Researcher: The target is a SWIM-type domain-containing protein from Clostridium: MKYDDFPYYLKYNNEEIQCHVFRWDNTLRAKCKYKNTLVECTCSYRKYLKDMSIIETMIKRHLKTIDEKGEEFYQHYKLKELMEILKS

The starting design is a 93-residue minibinder: DKELKKLIKELEKAIKSRSKDSKKEIKKILMKLAKVLKSKKDYLKKKASKGNKEKITVLEELFNILRFVAKNIKEDGNKDIVEAVIEVLKLLA

Co-folded model of the target and the binder:
């Protein structure tokens, strides 16, 4: 079994973006392909239950970064986040 | 662990090289690193250990970054992004 994920569709700049969201304890993880980039981001499940729009807001922030700064910059951004996790 | 450290050193040498073949060498090393990270991720998933969730996420995200860089590598070998990758890999190793 795979059924930890469900499809999620959002509109962004007149495009429909297909994402997958899955839950792991209190973590919701969204995965979307946008252009040539795999967007992966997380939020709190408890916060999502209080305001379901946080998934859409979070994903759109990542897509906007790709549009404004480029796909390679986005990889640098992700690498910086991973470095912070590994240092902590 | 030993394989990861070996490949990191090979990547460091490759980005310092000015040869015509450095683009192909860097791509090859990045793909090898991606395979190592995938194997480590798959091993941790099989152990079903409670403390592995964050590490599995780091390995998966880094795996996807390595594949992106390898697929989109340019004539200059993408020195800036490859150096950032090396820095993260050293912390992981």
């Amino acid at each position: 079994m795979k059924y930890d994920d469900f499809p999620y569709y959002l509109k962004y700049n007149n495009e429909e973006i297909q994402c997958h969201v899955f839950r792991w304890d209190n973590t919701l993880r969204a995965k979307c392909k946008y252009k040539n980039t795999l967007v992966e981001c997380t939020c709190s499940y408890r916060k999502y239950l209080k305001d379901m729009s946080i998934i859409e807001t979070m994903i759109k922030r990542h897509l906007k970064t790709i549009d404004e700064k480029g796909e390679e910059f986005y990889q640098h951004y992700k690498l910086k986040e991973l470095m912070e996790i590994l240092k902590s | 662990d030993k394989e990861l450290k070996k490949l990191i050193k090979e990547l460091e040498k490759a980005i310092k090289s000015r040869s015509k073949d450095s683009k192909k060498e860097i791509k090859k090393i990045l793909m090898k690193l991606a395979k190592v990270l995938k194997s480590k991720k798959d091993y941790l998933k099989k152990k079903a250990s409670k403390g592995n969730k964050e590490k599995i996420t780091v390995l998966e995200e880094l795996f996807n970054i390595l594949r992106f860089v390898a697929k989109n590598i340019k004539e200059d070998g993408n020195k800036d992004i490859v150096e950032a990758v090396i820095e993260v890999l050293k912390l992981l190793a």

How does it sit?

Modeller: Binder helices 3 and 4 lay nonpolar side chains against a helical patch of the target around Leu79, Leu82, Met83 and Leu86. Helix 3 also reaches the target's strands, where binder Lys53 meets Trp24, and binder Glu60 and Glu61 form salt bridges with Lys31 and Arg29. All structures and binding effects here are computed, and none has been tested experimentally.

Researcher: Call the best design so far the reference. Does the Lys53Tyr/Glu54Asp/Leu91Met variant hold the target more tightly?

Modeller: Seemingly not; its predicted grip stays similar, so the reference stands. Tyr53 lies against target Trp24 and Thr27 but lacks lysine's hydrogen bonds to them, and the shorter Asp54 no longer reaches target Ile85. Met91, nonpolar like leucine, keeps the contacts with target Met83, Leu86 and Lys87.

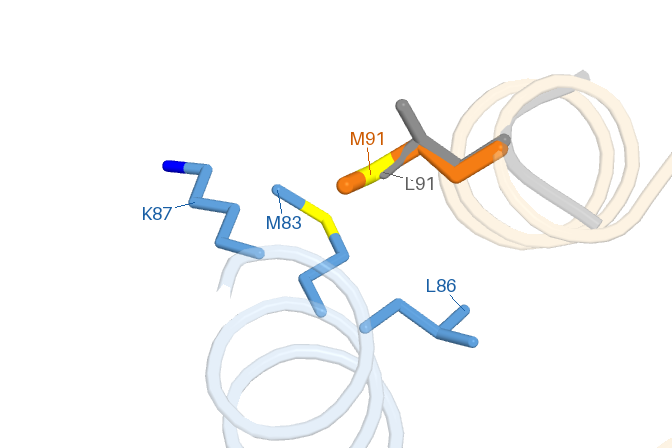
Leu91Met beside target Met83, Leu86 and Lys87, with the old side chain gray, the new one orange and target residues blue. The close-ups each come from a single predicted structure, whose polar contacts are dashed; the discussion ignores those that don't recur across predictions.

Researcher: Would swapping the reference for Ile65Leu/Asp80Val improve binding?

Modeller: No, it's predicted to be a lateral change, and isn't kept. Leu65 retains target Leu79 but loses Lys78, while Val80 picks up target Glu72. Elsewhere, binder Lys45 replaces Lys53 against target Trp24, and binder Glu60 loses its salt bridge. Gains and losses may cancel.

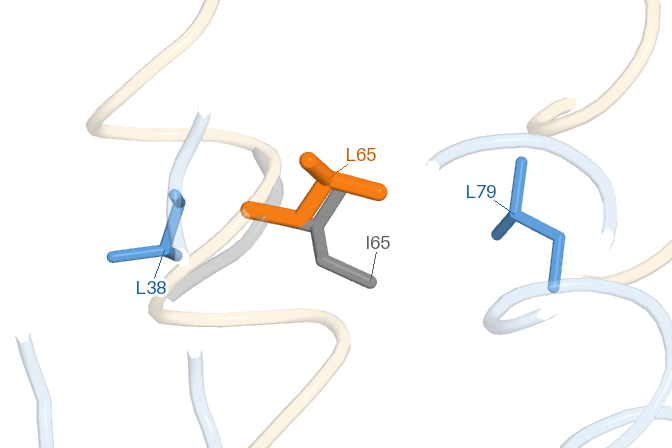
Ile65Leu near target Leu38 and Leu79, with the old binder laid onto the new pose.

Researcher: Is Phe68Trp/Glu87Gln better, worse or a tie?

Modeller: Better, by prediction, and it becomes the reference. Phe68 lay against target Asn36, Glu71 and Gln75; the larger tryptophan ring trades Asn36 for Glu72, covering more of the target helix. Gln87 touches target Met83 just as glutamate did. That suggests tryptophan as the cause, though the mutations come together.

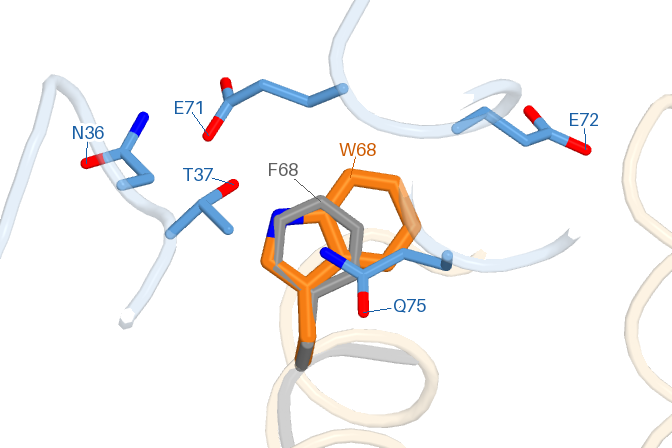
Phe68Trp among target Asn36, Thr37, Glu71, Glu72 and Gln75.

Researcher: Is Glu61Asp/Ala84Asp worse at binding than the reference?

Modeller: Yes, it's predicted to be worse, and is dropped. Asp61 keeps glutamate's salt bridges to target Arg29 and Lys78, but no longer rests against Glu40, whose like charge remains close. Ala84 only grazed target His76 and Leu79; Asp84 hydrogen-bonds to His76 but presses a charge against Leu79 and Met83. Shedding water there may cost more than the bond repays.

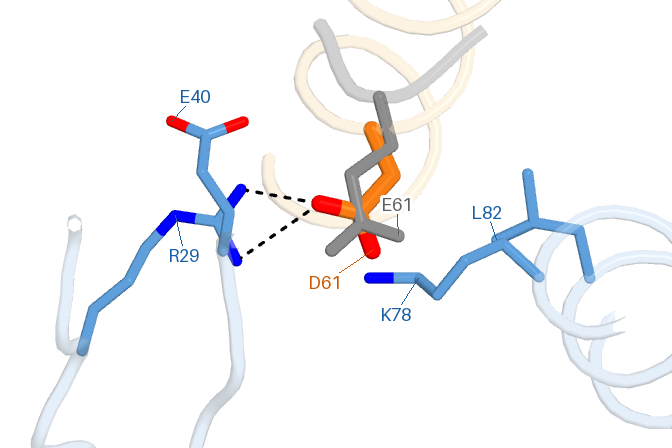
Glu61Asp with target Arg29, Glu40, Lys78 and Leu82.

Researcher: Is Val85Asn/Val88Ile expected to enhance or reduce affinity?

Modeller: It's expected to do neither, so the reference stays. Asn85, though polar, still lies against target Leu79. Ile88 keeps target Met83 and exchanges Leu79 for Leu82 and Leu86, while binder Val58 and Leu62 lose Leu82. The nonpolar packing seems redistributed rather than increased.

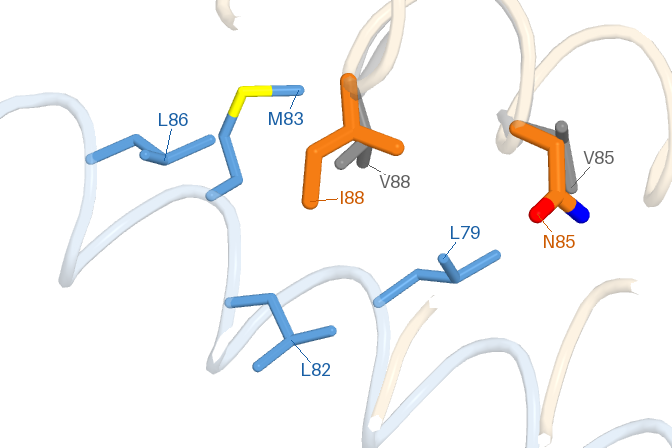
Val88Ile and Val85Asn against target Leu79, Leu82, Met83 and Leu86.

Researcher: Does Asn72Tyr/Val85Ser tighten the hold?

Modeller: Seemingly not; the predicted grip loosens greatly, with no reliable placement on the target, and it's discarded. Binder Asn72 had no lasting contact, whereas Val85 covered target Leu79. Polarity alone is a poor explanation, since the Asn85 variant holds up. Serine may be too small, or the bulky tyrosine may interfere.

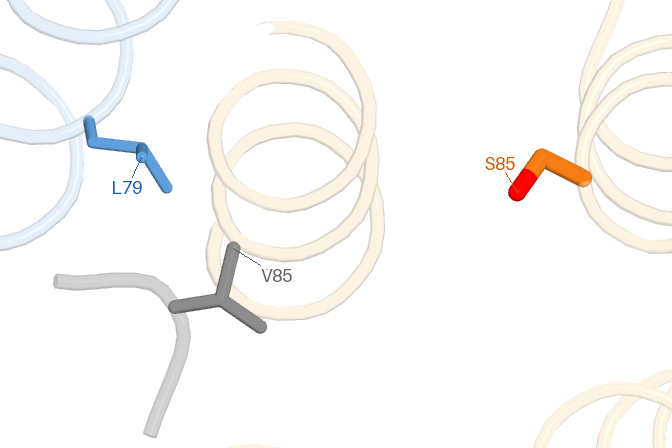
Val85Ser near target Leu79, with the variant laid onto the earlier design's pose.

Researcher: Would moving to Asp1Ser/Ile81Leu/Gln87Glu be an improvement?

Modeller: Yes, a predicted improvement, and it's the new reference. Leu81, branching farther from the backbone than isoleucine, keeps target Gln75 and His76 and swaps Leu79 for Glu72. Binder position 1 stays clear of the target, and the restored Glu87 still touches target Met83. A better fit at 81 is plausible but not isolated.

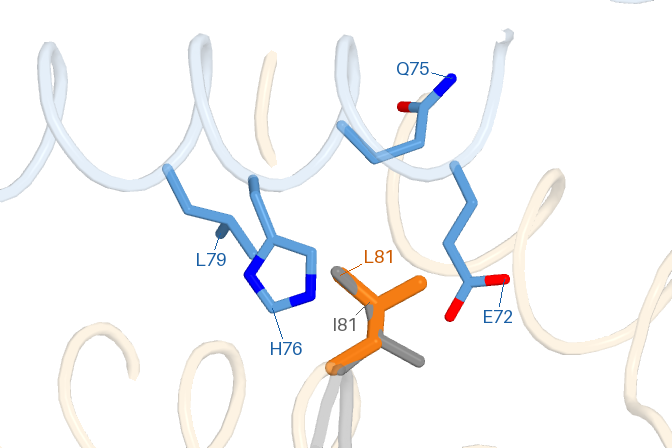
Ile81Leu beside target Glu72, Gln75, His76 and Leu79.

Researcher: How would you tag Ile56Gln/Glu60Gln/Leu91Val: better, worse or tie?

Modeller: Far worse in the prediction, which finds no dependable binding arrangement, so it's dropped. Binder Ile56 rested on target Trp24, Glu60 paired with target Lys31, and Leu91 reached target Met83, Leu86 and Lys87. The mutations make the first polar, the second neutral and the third shorter, perhaps weakening several footholds at once.

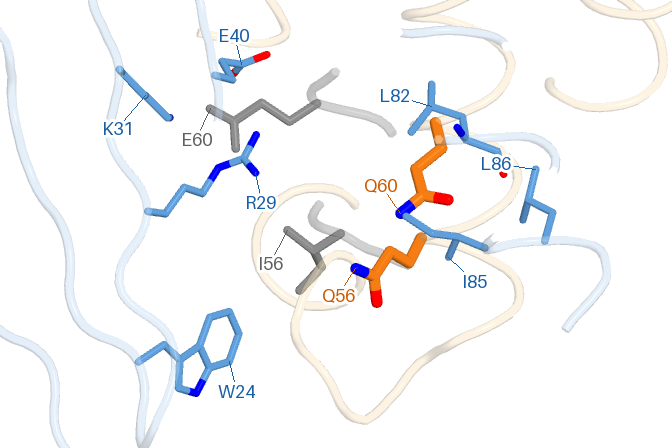
Glu60Gln and Ile56Gln near target Trp24, Arg29, Lys31 and Glu40, with the variant laid onto the earlier design's pose.

Researcher: Does Thr57Ile/Ile73Val bind worse than the reference?

Modeller: No, it's predicted to bind better, and takes over as the reference. Thr57 only brushed target Arg29, whereas Ile57 settles against it. Arginine has a hydrocarbon stem that a nonpolar neighbor can cover while leaving its charged tip available. Binder position 73 makes no lasting contact either way, so Ile57 is the likelier contributor.

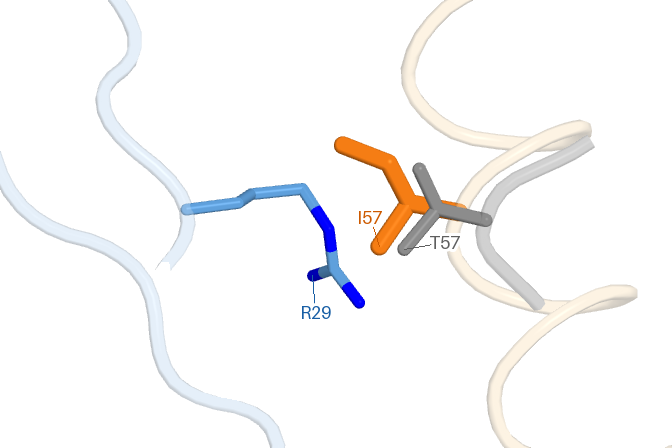
Thr57Ile next to target Arg29.

Researcher: Should Glu25Lys/Lys45Met raise or lower affinity?

Modeller: Neither is expected, and the reference is unchanged. Both positions are on binder helix 2, and neither had a lasting target contact. Lys25 still has none, and Met45 merely skims target Trp24, probably too lightly to matter.

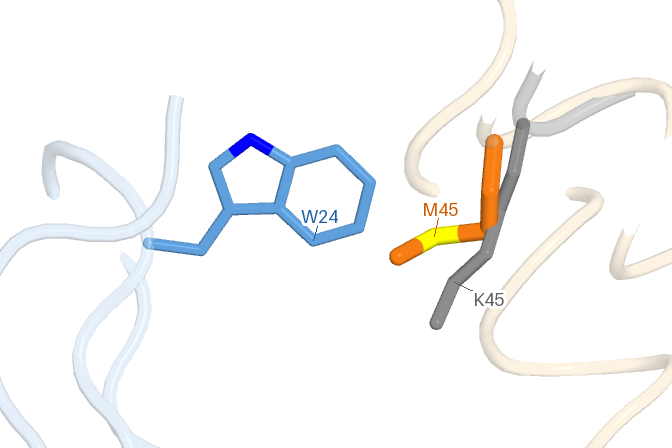
Lys45Met near target Trp24.

Researcher: Does Lys45Met/Asn78Ser grip more tightly?

Modeller: Seemingly not; the modelled grip is similar, so it isn't adopted. Here Met45 does lie against target Trp24, while Ser78, in a binder loop, gives up asparagine's faint contact with target Glu72. Methionine suits an aromatic neighbor, but the added contact brings no evident benefit.

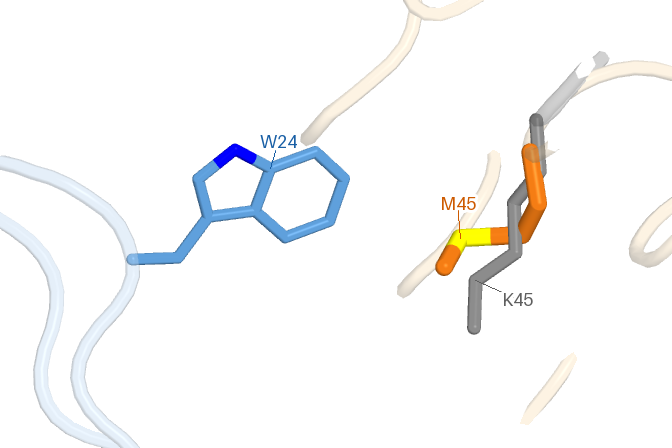
Lys45Met alongside target Trp24.

Researcher: Would replacing the reference with Glu54Tyr/Glu60Lys/Glu61Lys help?

Modeller: No, it's a large predicted setback, and is rejected. Binder Glu60 paired with target Arg29 and Lys31, and Glu61 with Arg29 and Lys78. The lysines lose all these salt bridges, and Lys60 puts a positive charge beside target Lys31. Tyr54 loses target Ile85, and binder Ile56 and Ile57 leave their partners. Reversing the charges facing this basic patch is the likely main cause.

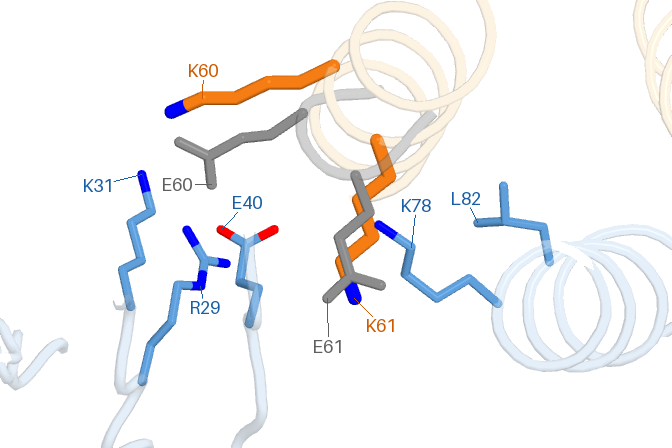
Glu61Lys and Glu60Lys facing target Arg29, Lys31, Glu40, Lys78 and Leu82.

Researcher: Better, worse or tie for Ser17Gly/Ala84Ile?

Modeller: A predicted tie, leaving the reference in place. Binder position 17 stays out of contact. Ile84 fills in against target His76 and Leu79, which alanine hardly reached, and binder Leu81 gains Leu79. However, binder Trp68 loses a hydrogen bond it makes to target Thr37 in the reference, possibly offsetting the extra packing.

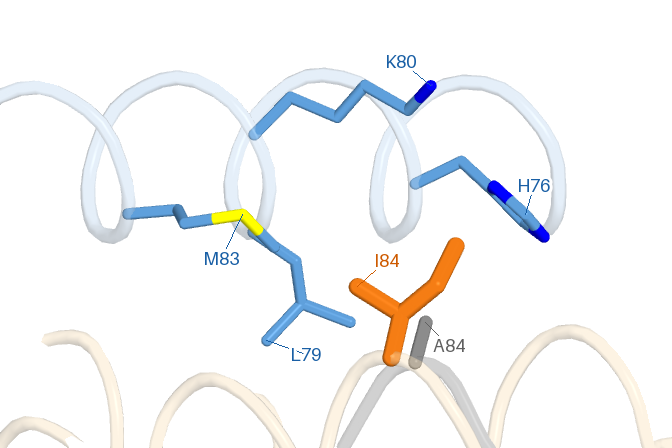
Ala84Ile with target His76, Leu79, Lys80 and Met83.

Researcher: Is Lys53Val/Trp68Gln a weaker binder than the reference?

Modeller: Yes, it's predicted to be much weaker, and is set aside. Trp68 covered target Glu71, Glu72 and Gln75 and hydrogen-bonded to Thr37 and Glu71. Gln68 bonds instead to target Gln75 and the Asn36 backbone, without that broad packing. Val53 touches target Trp24 and Thr27 but loses lysine's hydrogen bonds. The Tyr53 variant loses those too and still ties, which points toward the missing ring at 68.

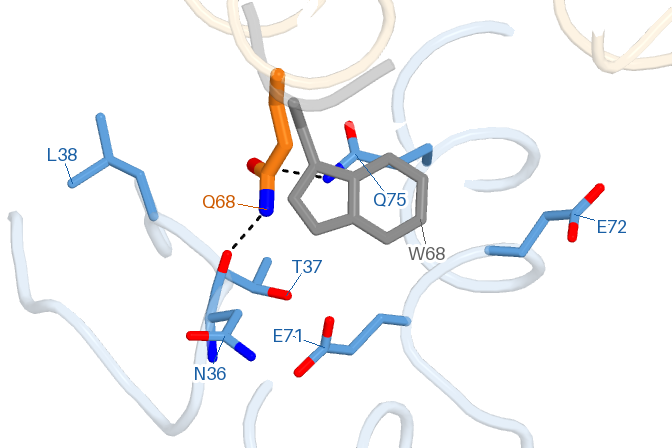
Trp68Gln among target Asn36, Thr37, Leu38, Glu71, Glu72 and Gln75.

Researcher: Is Lys74His/Leu81Tyr/Val88Tyr likely to enhance affinity or reduce it?

Modeller: It's expected to reduce it sharply, so it isn't kept. His74 loses a faint contact with target Glu72, and Tyr81 exchanges target His76 for Thr37. Tyr88 extends beyond valine's partners, target Leu79 and Met83, to His76 and Lys80. But the binder shifts, and its Ile57 and Glu60 both lose target Arg29. The rings may be too bulky for the original seating.

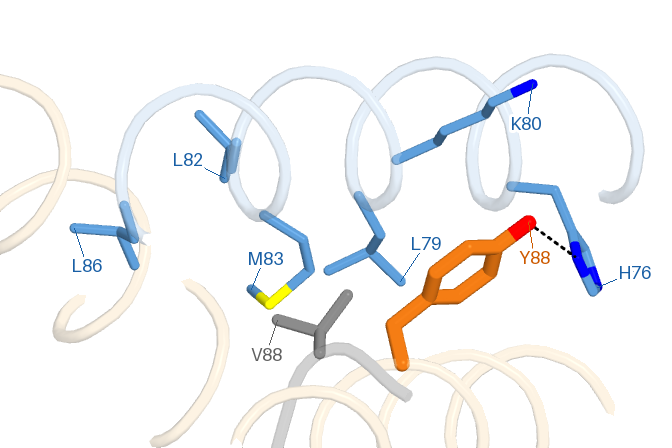
Val88Tyr against target His76, Leu79, Lys80, Leu82, Met83 and Leu86.

Researcher: Does Lys45Met/Asp80Ala/Ala84Ile hold on more firmly?

Modeller: Seemingly not; the computed grip is about the same, and the reference remains. Met45 makes no lasting contact here, and Ala80 loses aspartate's slight touch on target His76. Ile84 again meets target His76 and Leu79, and again binder Leu81 gains Leu79 while Trp68 loses its bond to Thr37. That trade appears to accompany isoleucine at 84.

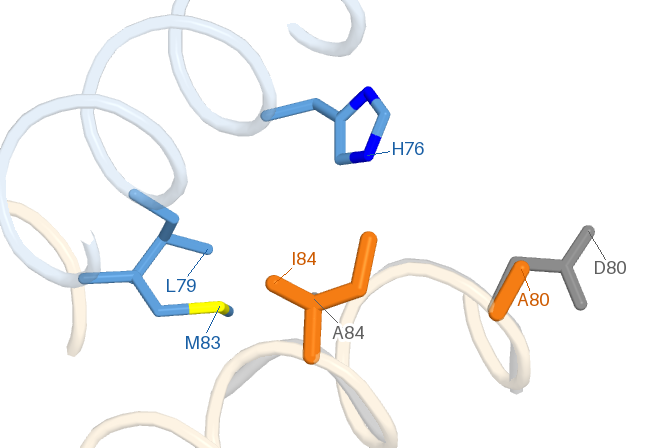
Ala84Ile and Asp80Ala near target His76, Leu79 and Met83.

Researcher: Would switching to Glu61Phe/Ile65Glu/Glu87Asn be a gain?

Modeller: No, the prediction is a major setback, and the reference stays. Phe61 keeps contact with target Glu40 and Leu82 but forfeits the salt bridges to Arg29 and Lys78. Glu65 pairs with target Lys78, yet puts a charge where isoleucine covered Leu79. Asn87, like glutamate, only skims target Met83, and binder Trp68 loses its hydrogen bonds. Charged and nonpolar groups seem to have traded places unfavorably.

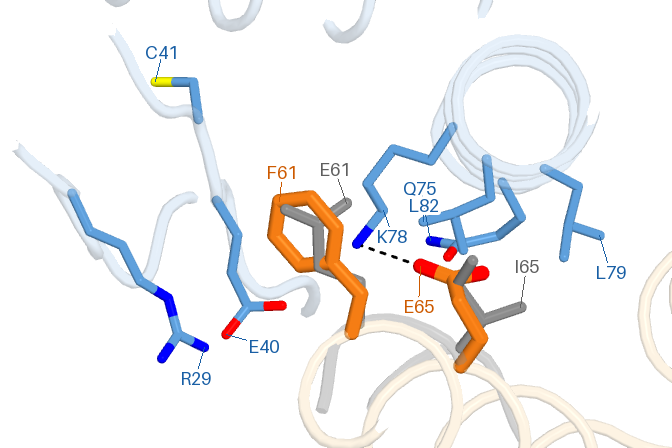
Glu61Phe and Ile65Glu with target Arg29, Glu40, Lys78, Leu79 and Leu82.

Researcher: Which design is best overall?

Modeller: The one carrying Asp1Ser/Thr57Ile/Phe68Trp/Ile73Val/Ile81Leu, with position 87 back at glutamate. It's predicted to bind far better than the start, with a confidently modelled interface. Its sequence is: SKELKKLIKELEKAIKSRSKDSKKEIKKILMKLAKVLKSKKDYLKKKASKGNKEKIIVLEELFNILRWVAKNVKEDGNKDLVEAVIEVLKLLA

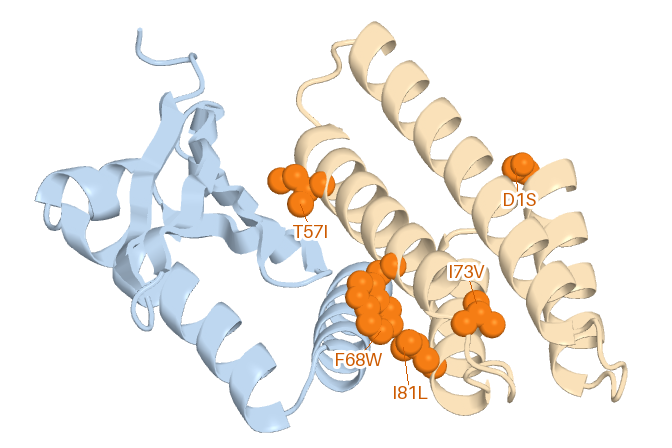
The final complex, with the target pale blue, the binder pale orange and side chains that differ from the start as orange spheres.

Researcher: What does this target want from a binder?

Modeller: The predictions favor compact nonpolar side chains at binder positions 58, 62, 65, 85, 88 and 91, covering target Leu79, Leu82, Met83 and Leu86. Next to these, they favor tryptophan at 68 against target Glu71, Glu72 and Gln75, and leucine at 81 against Gln75 and His76. Toward the strands, they favor glutamates at 60 and 61 facing target Arg29, Lys31 and Lys78, with isoleucines at 56 and 57 on target Trp24 and Arg29.

They disfavor variants that remove or reverse those acidic charges, replace the ring at 68 with glutamine, put acids against target Leu79, or crowd 81 and 88 with tyrosines. Extra packing from binder 45 or 84 brings no clear predicted gain. Because the mutations come in groups, these preferences are inferences at any single position.